# Design review of an antibody Fv against a DUF6129 protein

The binder covers a mixed surface on a DUF6129 domain-containing protein from Chromatiaceae: a short acidic helix and its adjoining loop, beside strands that carry leucines and a cysteine.

Target sequence: MIESIQIQQIAEIVRRAGLNDQTLSMLREHFSDLHFSYCLDDELGADEPFLADEDFNLYLVDGRAHCLKLTRDPECATGLLLAEVEAHA

Starting Fv: VH: QVQLVQSGAEVKKPGASVKVSCKASGYTSNLKTIHWVRQAPGQGLEWMGRIVTGINLEKYAPRLQDRVTMTRDTSTSTVYMELSSLRSEDTAVYYCARNETKRSQSLDVWGQGTTVTVSS VL: DVVMTQSPLSLPVTLGQPASISCKSSQSLLDDRGNTYLNWFQQRPGQSPRRLIYKVSNRASGVPDRFSGSGSGTDFTLKISRVEAEDVGVYYCMQSVYDPSTFGQGTRLEIK

In silico complex, binder last:
């Protein structure tokens, strides 16, 4: 389960600090009950992000099974996927 | 150019499992997203699922989700599709195909296909 | 599941004549961002499928300009302006907007 306030806090941290290893490490430390994954947004299917930003997209993930699954339900989510958006194609 | 090279033909009995490999050659980065598509003799194409290789994110066709497993080995640029509890209806050519980009959602590179025959 | 319906399923064509293949989806393929992930593939006898068209109308690299795609919403068309002998094979439309991705039944193009 992820709260709406947590999603907003995490998105703001990434907006300010950028999507990088230092930011991911800090997020994992501060939100130790959540799992954080990273990829390039181009690696994903046509899935709609839970929250879209200029430089990254945020997806909710359910990691309770052996593999990750995307979800749009914060109650089912165990973590976040932060996907880097390339500025130029 | 990137090529997808699949493992060789398989002959299996009903109830067995088959594991087909798909390896990227001429390319040293990740496989991106690999789809699996099968084609029964004289039939059309059926999507089986996909794996986002960088994060092990998998999505399977609902009809197959209880019997199919996709895995990756990033060190060898290889993905695997395993289909269990084989039936004669699973006789088909199995293809892997790479998703080019999210913005195109097109399968730009296809493997040569792997024939799996299930016979008693 | 989104059902993709192709017509015709069999298409005999005289060399040099145009060909047109229809693909209809059971629901709109226009997504929330204004994209339509409708693709066309060619499968020549004994070969793997080959990408022809992506996102409705974009011709893939190396595909002759006699191939074109059009359509929107639920109705899509692949056209071949002048059929050549090498065009023999089965043509599939595919949607990748909704999971599971789904294909049309295929249209077998043959030379009369």
């Amino acid at each position: 389960m992820i709260e709406s306030i947590q999603i907003q806090q995490i998105a703001e941290i990434v907006r300010r600090a950028g999507l990088n290893d230092q930011t991911l490490s800090m997020l994992r430390e501060h939100f130790s009950d959540l799992h954080f994954s990273y990829c390039l947004d181009d690696e994903l299917g046509a899935d709609e992000p839970f929250l879209a930003d200029e430089d990254f997209n945020l997806y909710l993930v359910d990691g309770r099974a052996h593999c990750l699954k995307l979800t749009r339900d914060p109650e089912c989510a165990t973590g976040l996927l932060l996907a880097e958006v390339e500025a130029h194609a | 150019q990137v090529q997808l090279v699949q493992s060789g033909a398989e002959v299996k009995k009903p109830g067995a499992s088959v594991k087909v490999s798909c390896k990227a050659s001429g390319y040293t980065s990740n496989l991106k997203t690999i789809h699996w598509v099968r084609q029964a003799p004289g039939q059309g194409l059926e999507w089986m699922g996909r794996i986002v290789t960088g994060i092990n994110l998998e999505k399977y066709a609902p009809r197959l989700q209880d019997r199919v497993t996709m895995t990756r080995d990033t060190s060898t640029s290889t993905v695997y599709m395993e289909l269990s509890s084989l039936r004669s209806e699973d006789t088909a050519v199995y293809y892997c195909a790479r998703n080019e980009t999210k913005r195109s959602q097109s399968l730009d590179v296809w493997g040569q296909g792997t024939t799996v025959t299930v016979s008693s | 599941d989104v059902v993709m319906t192709q017509s015709p399923l069999s298409l005999p064509v005289t060399l040099g004549q145009p060909a047109s293949i229809s693909c209809k989806s059971s629901q709109s393929l226009l997504d929330d961002r204004g994209n339509t992930y409708l693709n066309w593939f060619q499968q020549r006898p004994g070969q793997s499928p080959r990408r022809l068209i992506y996102k409705v109308s974009n011709r893939a690299s190396g595909v002759p300009d006699r191939f074109s795609g059009s359509g929107s919403g639920t109705d899509f068309t692949l056209k071949i302006s002048r059929v050549e002998a090498e065009d023999v094979g089965v043509y599939y439309c595919m949607q990748s907007v909704y999971d599971p991705s789904t294909f049309g039944q295929g249209t077998r193009l043959e030379i009369k």

All structures and outcomes here come from computation, and none is measured. Numbering is sequential along each chain, and binder residues are marked VH or VL. Each design is built on the best one so far, called the reference, and compared with it.

In the starting model, VH I55, L57 and E58 of CDR-H2 cover the target's cysteine and leucine patch. VH R50, K102 and R103 form salt bridges with target D47, D41 and D42, respectively.

1. Due to VH V52R and I55Y, the predicted interaction is severely undermined. In the reference CDR-H2, VH V52 grazes target E43 and L44, while VH I55 rests on target C39 and L81. The variant has no reliable modelled pose. Larger, more polar side chains may fit poorly here, though either edit could be responsible.

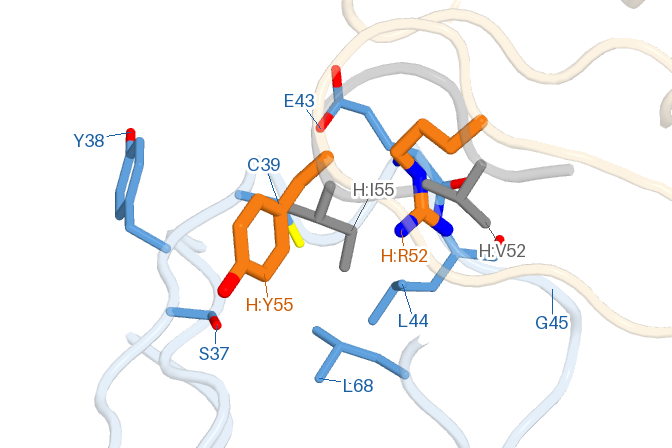
VH V52R and I55Y, overlaid on the reference pose, with old side chains in gray, new ones in orange and target residues, including C39, E43 and L44, in blue. Here and below, any dashes link polar atoms that lie close in one sampled model; the description keeps to bonds found in a majority of the models.

2. For binding to the target, VH R50L and L57I with VL D32G are predicted to be harmful. Leucine cannot keep the salt bridge from VH R50 to target D47, and isoleucine reshapes the side chain lying against target L68 and L70. These changes may outweigh any relief from removing VL D32 near target E48, but the complex is too uncertain to show new contacts.

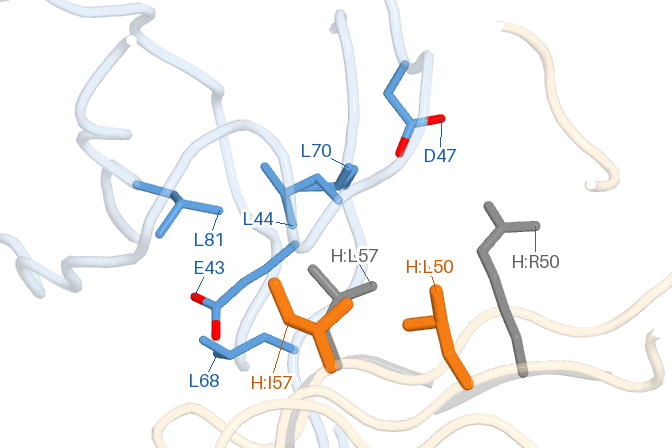
VH R50L and L57I near target D47, L68 and L70.

3. VH L57I and VL R33Q make the Fv bind far worse in the prediction, with no dependable placement. In the reference, VL R33 of CDR-L1 only brushes target P49, whereas VH L57 sits against target L68 and L70. Isoleucine branches closer to the backbone and may fit those leucines badly, although its effect is not isolated.

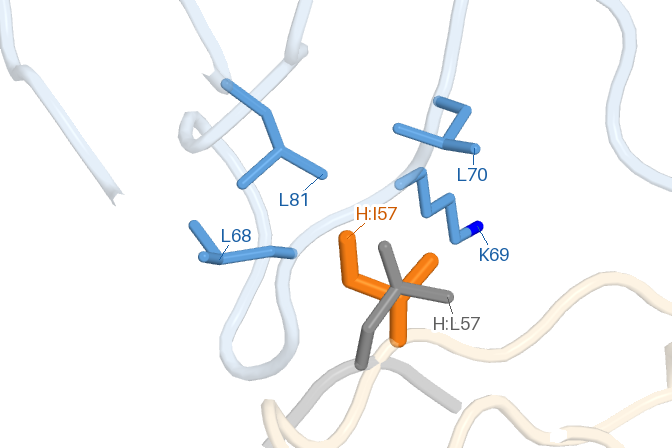
VH L57I beside target L68, K69, L70 and L81.

4. In terms of predicted binding, VH K32R and G54Y with VL D32S make the binder superior to the reference. VH Y54 lies against target C39 and E43, where glycine had no steady contact. VH R32 now skims target E43, and VH T33 gains a hydrogen bond to that residue. VL S32 removes a negative charge near target E48. Added packing and reduced repulsion plausibly outweigh the packing lost between VH I55 and target C39 and between VH K102 and target D42. All three edits carry forward.

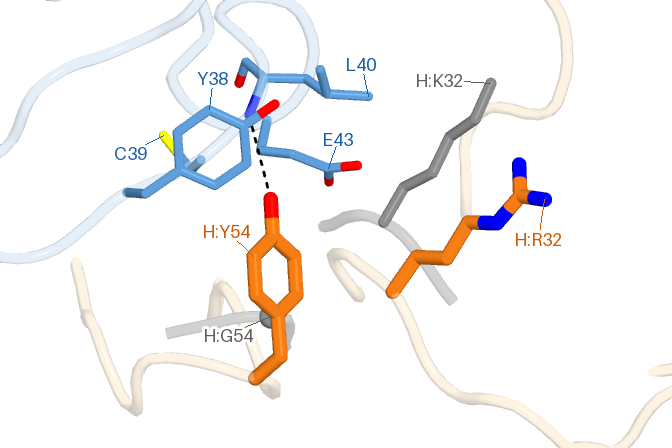
VH K32R and G54Y with target Y38, C39, L40 and E43.

5. With VH Q105H and VL R33S, predicted binding comes out much weaker than for the reference. There, VH Q105 of CDR-H3 only just reaches target G45, while VL R33 hydrogen-bonds to target N57 and leans on target V85. Serine is probably too short to do the same, but no trustworthy pose is available to confirm this.

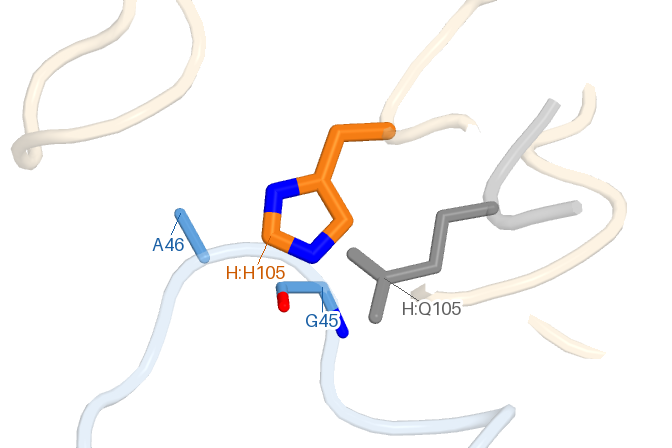
VH Q105H near target G45 and A46.

6. Assuming the binder acquires VH R32H, VH Q105L and VL S96Y, the complex is expected to be less stable. VH position 32 keeps its marginal contact with target E43, as does VL position 96 with target G45. VH L105 loses the glutamine's faint contact with that glycine. These small differences do not explain the decline.

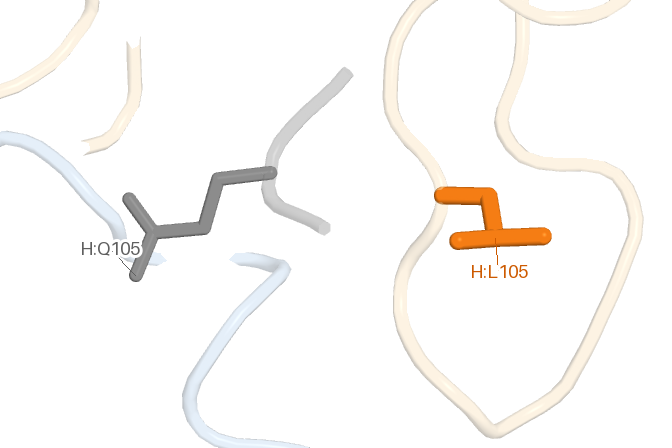
VH Q105L, with the reference overlaid on the new pose and no target residue close enough to draw.

7. Due to VH L57K and VL Y98T, the modelled interaction is greatly weakened, leaving no clear pose. In the reference, VH L57 nestles among target L44, L68 and L70, and VL Y98 of CDR-L3 lightly touches target A46. Placing a charge among leucines is a likely cost, though the lost tyrosine may also matter.

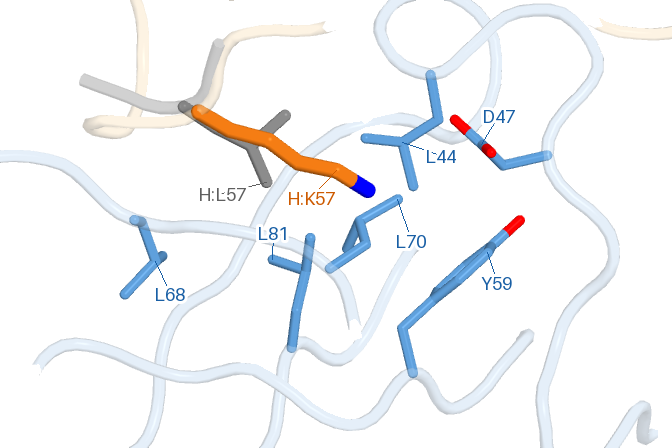
VH L57K, overlaid on the reference pose, among target L44, L68, L70 and L81.

8. For binding to the target, VH T33F and V52H are predicted to be very harmful. Both original residues meet target E43, the CDR-H1 threonine through a hydrogen bond and the valine through packing. Phenylalanine cannot supply that bond, and two rings may crowd the helix, although the variant cannot be placed reliably.

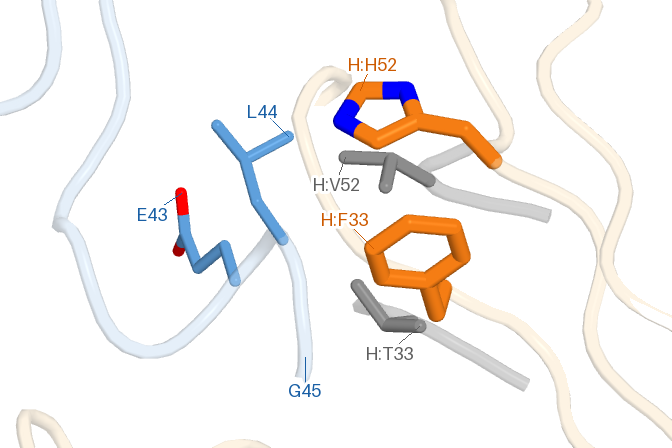
VH T33F and V52H beside target E43, L44 and G45.

9. VH T33Y and VL D99W make the Fv bind far worse in the model, again without a settled pose. Tyrosine keeps a hydroxyl but probably holds it too far out to reproduce the threonine's bond to target E43. Tryptophan removes a like charge near target D47 while adding considerable bulk. Either large ring could be at fault.

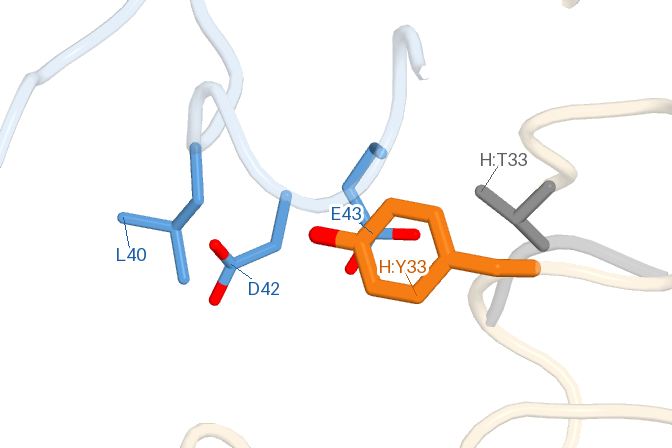
VH T33Y, overlaid on the reference pose, near target L40, D42 and E43.

10. In terms of predicted binding, VH Y54H and K102Y leave the binder on par with the reference. VH H54 keeps the packing against target C39 and E43 and hydrogen-bonds to the latter, while VH T33 loses its own bond there. VH Y102 rests on target D42, which the lysine scarcely reached. VH I55 regains target C39, and VH E58 forms a salt bridge with target K69. The extra contacts bring no clear gain, so the reference stays.

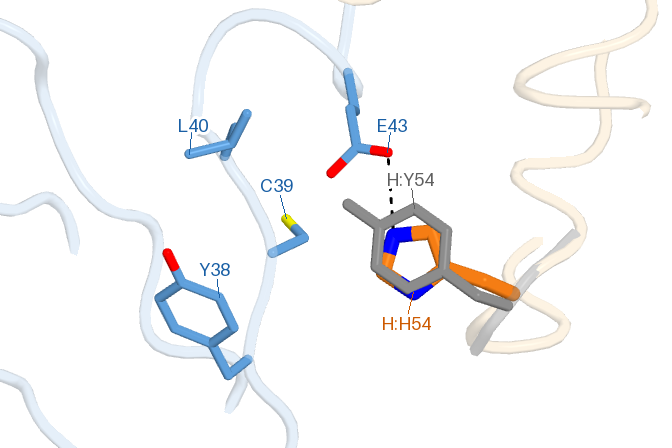
VH Y54H with target Y38, C39, L40 and E43.

11. With VH L57A and VL Y98T, computed binding comes out far weaker than for the reference, and the pose is unresolved. Alanine is probably too small to fill the space among target L44, L68 and L70. Design 7 shares VL Y98T, however, so losing that tyrosine near target A46 could contribute to both results.

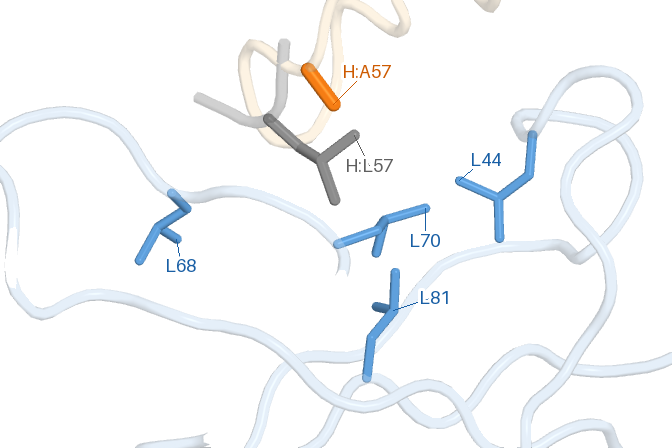
VH L57A among target L44, L68, L70 and L81.

12. Assuming the binder acquires VH E58I and VL D99T, the complex is expected to be more stable. VH I58 lies against target C67 as the glutamate did, but offers a nonpolar surface. VL T99 makes no steady contact and removes the negative charge near target D47. Shedding two carboxylates plausibly suits this acidic target, and both edits enter the reference.

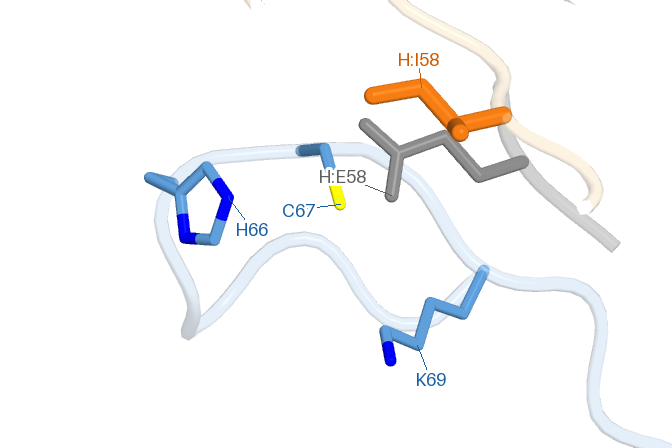
VH E58I beside target H66, C67 and K69.

13. Due to VH R103Y and VL R33Y, the predicted interaction is undermined. In the reference, VH R103 forms a salt bridge with target D41, hydrogen-bonds to the backbone of target E84 and lies along target L40 and E86. Its replacement merely brushes target D42 and E86. VL Y33 turns a slight contact with target N57 into a hydrogen bond, apparently without compensating.

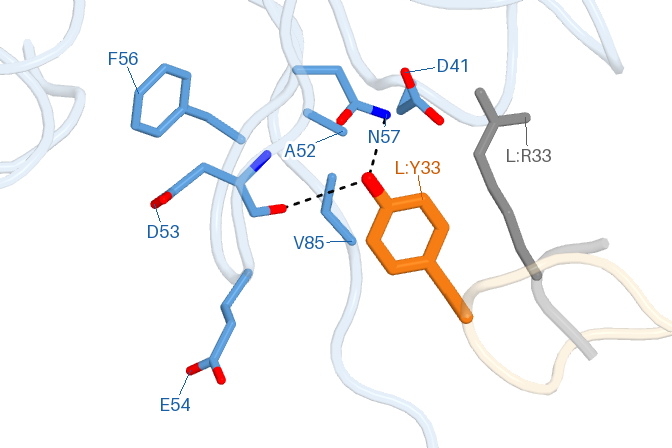
VL R33Y near target D53, E54, N57 and V85.

14. For binding to the target, VH Y54W and I58W are predicted to be very harmful. VH W54 keeps contact with target C39, reaches target E43 and hydrogen-bonds to the backbone of target Y38. VH W58 stays on target C67. Nearby, VH V52 loses its packing against target E43, as does VH N56 against target C67. The bulky rings may displace CDR-H2, though the contacts only partly explain so large a drop.

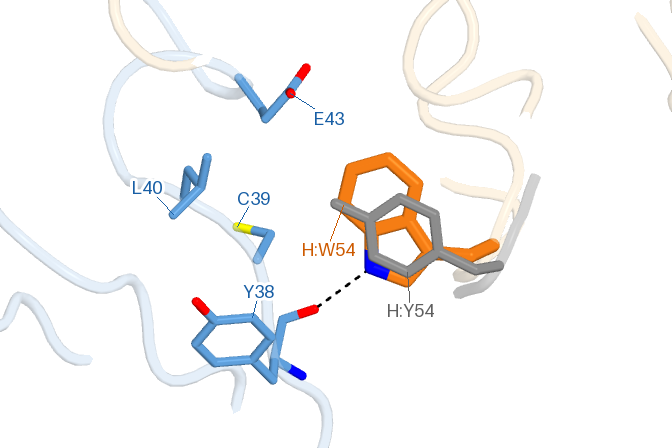
VH Y54W with target Y38, C39, L40 and E43.

15. VH I55R and VL R33S make the Fv bind much worse in the prediction, with no credible pose. Arginine puts a charge where isoleucine meets the nonpolar target L81, while serine shortens a side chain that just reaches target N57. The first looks more disruptive, but VL R33S also appears in design 5 and cannot be dismissed.

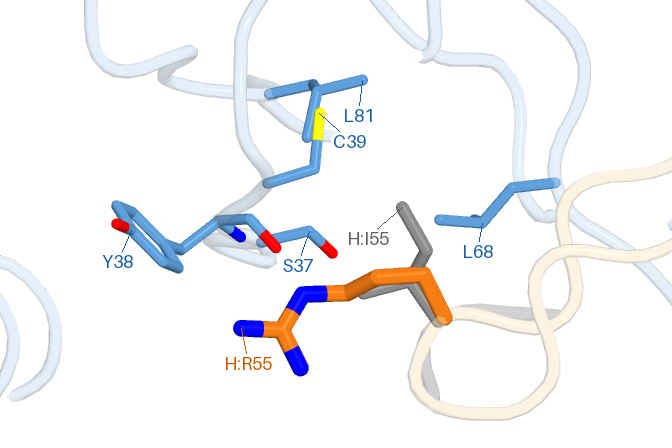
VH I55R, overlaid on the reference pose, near target C39, L68 and L81.

16. In terms of predicted binding, VH R103G and Q105R leave the binder level with the reference. VH G103 gives up the arginine's contacts and makes a backbone hydrogen bond to target D42. VH R105, whose predecessor rested on target D42, takes over the salt bridge to target D41 and adds hydrogen bonds to target D42 and G45. Further bonds form elsewhere to the target backbone. Gains and losses seem to balance, and the reference is unchanged.

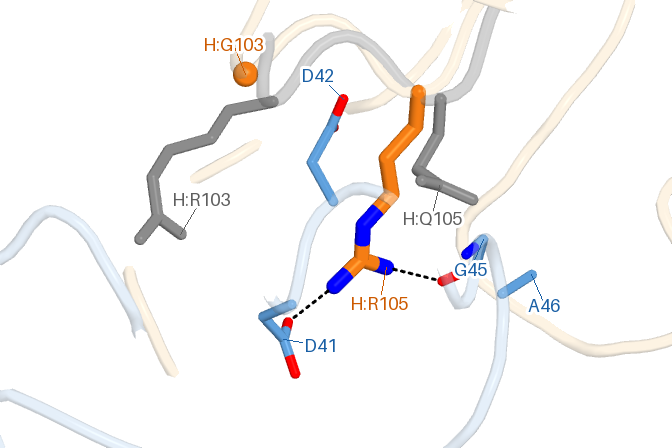
VH R103G and Q105R near target D41, D42, G45 and A46, with the reference overlaid on the new pose.

17. With VH N99L and R103G, predicted binding comes out stronger than for the reference. VH L99 settles against target E43, where asparagine had no steady contact. VH G103 only grazes target D42 and E86, but VH T101 now packs against target D42 and E43, and the VH K102 backbone hydrogen-bonds to target D42. Added nonpolar surface and glycine's flexibility may together seat CDR-H3 closer to the helix. Both edits carry forward.

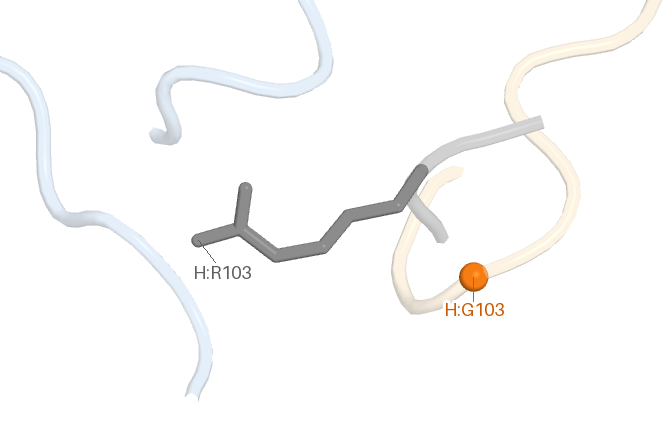
VH R103G, with the reference overlaid on the new pose and no target residue near enough to show.

18. Assuming the binder acquires VH R50H and G103A, the complex is expected to be less stable. VH H50 loses the salt bridge to target D47 and only skims target E43, while VH A103 loses the glycine's faint contacts. The shorter, mostly neutral histidine is the likelier cause, though alanine could also restrict the loop.

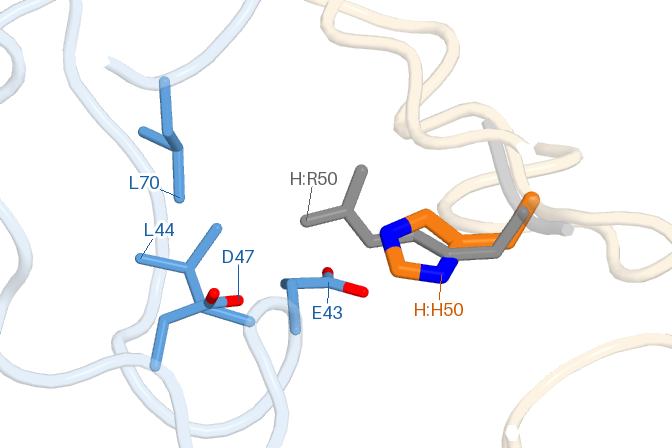
VH R50H with target E43, L44, D47 and L70.

Design 17 is the best overall and is predicted to bind far better than the start, with a confidently modelled interface. It carries VH K32R, G54Y, E58I, N99L and R103G, plus VL D32S and D99T.

Final Fv: VH: QVQLVQSGAEVKKPGASVKVSCKASGYTSNLRTIHWVRQAPGQGLEWMGRIVTYINLIKYAPRLQDRVTMTRDTSTSTVYMELSSLRSEDTAVYYCARLETKGSQSLDVWGQGTTVTVSS VL: DVVMTQSPLSLPVTLGQPASISCKSSQSLLDSRGNTYLNWFQQRPGQSPRRLIYKVSNRASGVPDRFSGSGSGTDFTLKISRVEAEDVGVYYCMQSVYTPSTFGQGTRLEIK

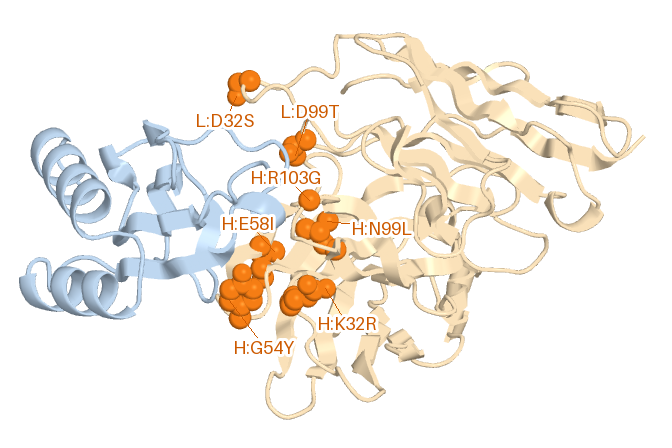
The final complex, with the target in pale blue, the binder in pale orange and side chains that differ from the start as orange spheres.

The predictions favor a closely fitted, largely nonpolar CDR-H2. VH I55 covers target C39 and L81, VH L57 lies along target L68 to L70, and VH I58 meets target C67, while the backbones of VH N56 and I58 pair with that of target L68. At VH position 54, tyrosine or histidine appears to suit target C39 and E43.

Around target E43, the favored arrangement combines a small hydrogen-bonding residue, VH T33, with packing from VH V52, L99 and T101. Positive charge seems most useful opposite target D47, which pairs with VH R50 and K59. The arginine at VH position 103 can give way to glycine, at least alongside the other CDR-H3 edits tried with it. On VL, the predictions favor small neutral residues at positions 32 and 99, near the target's acidic loop, and keeping VL R33 against target N57 and V85.

They argue against charge at VH positions 55 and 57, reshaping VH L57, replacing VH R50, bulky side chains at VH positions 33 and 52, and paired tryptophans at VH positions 54 and 58. Because every design combines edits, each single-position preference remains an inference.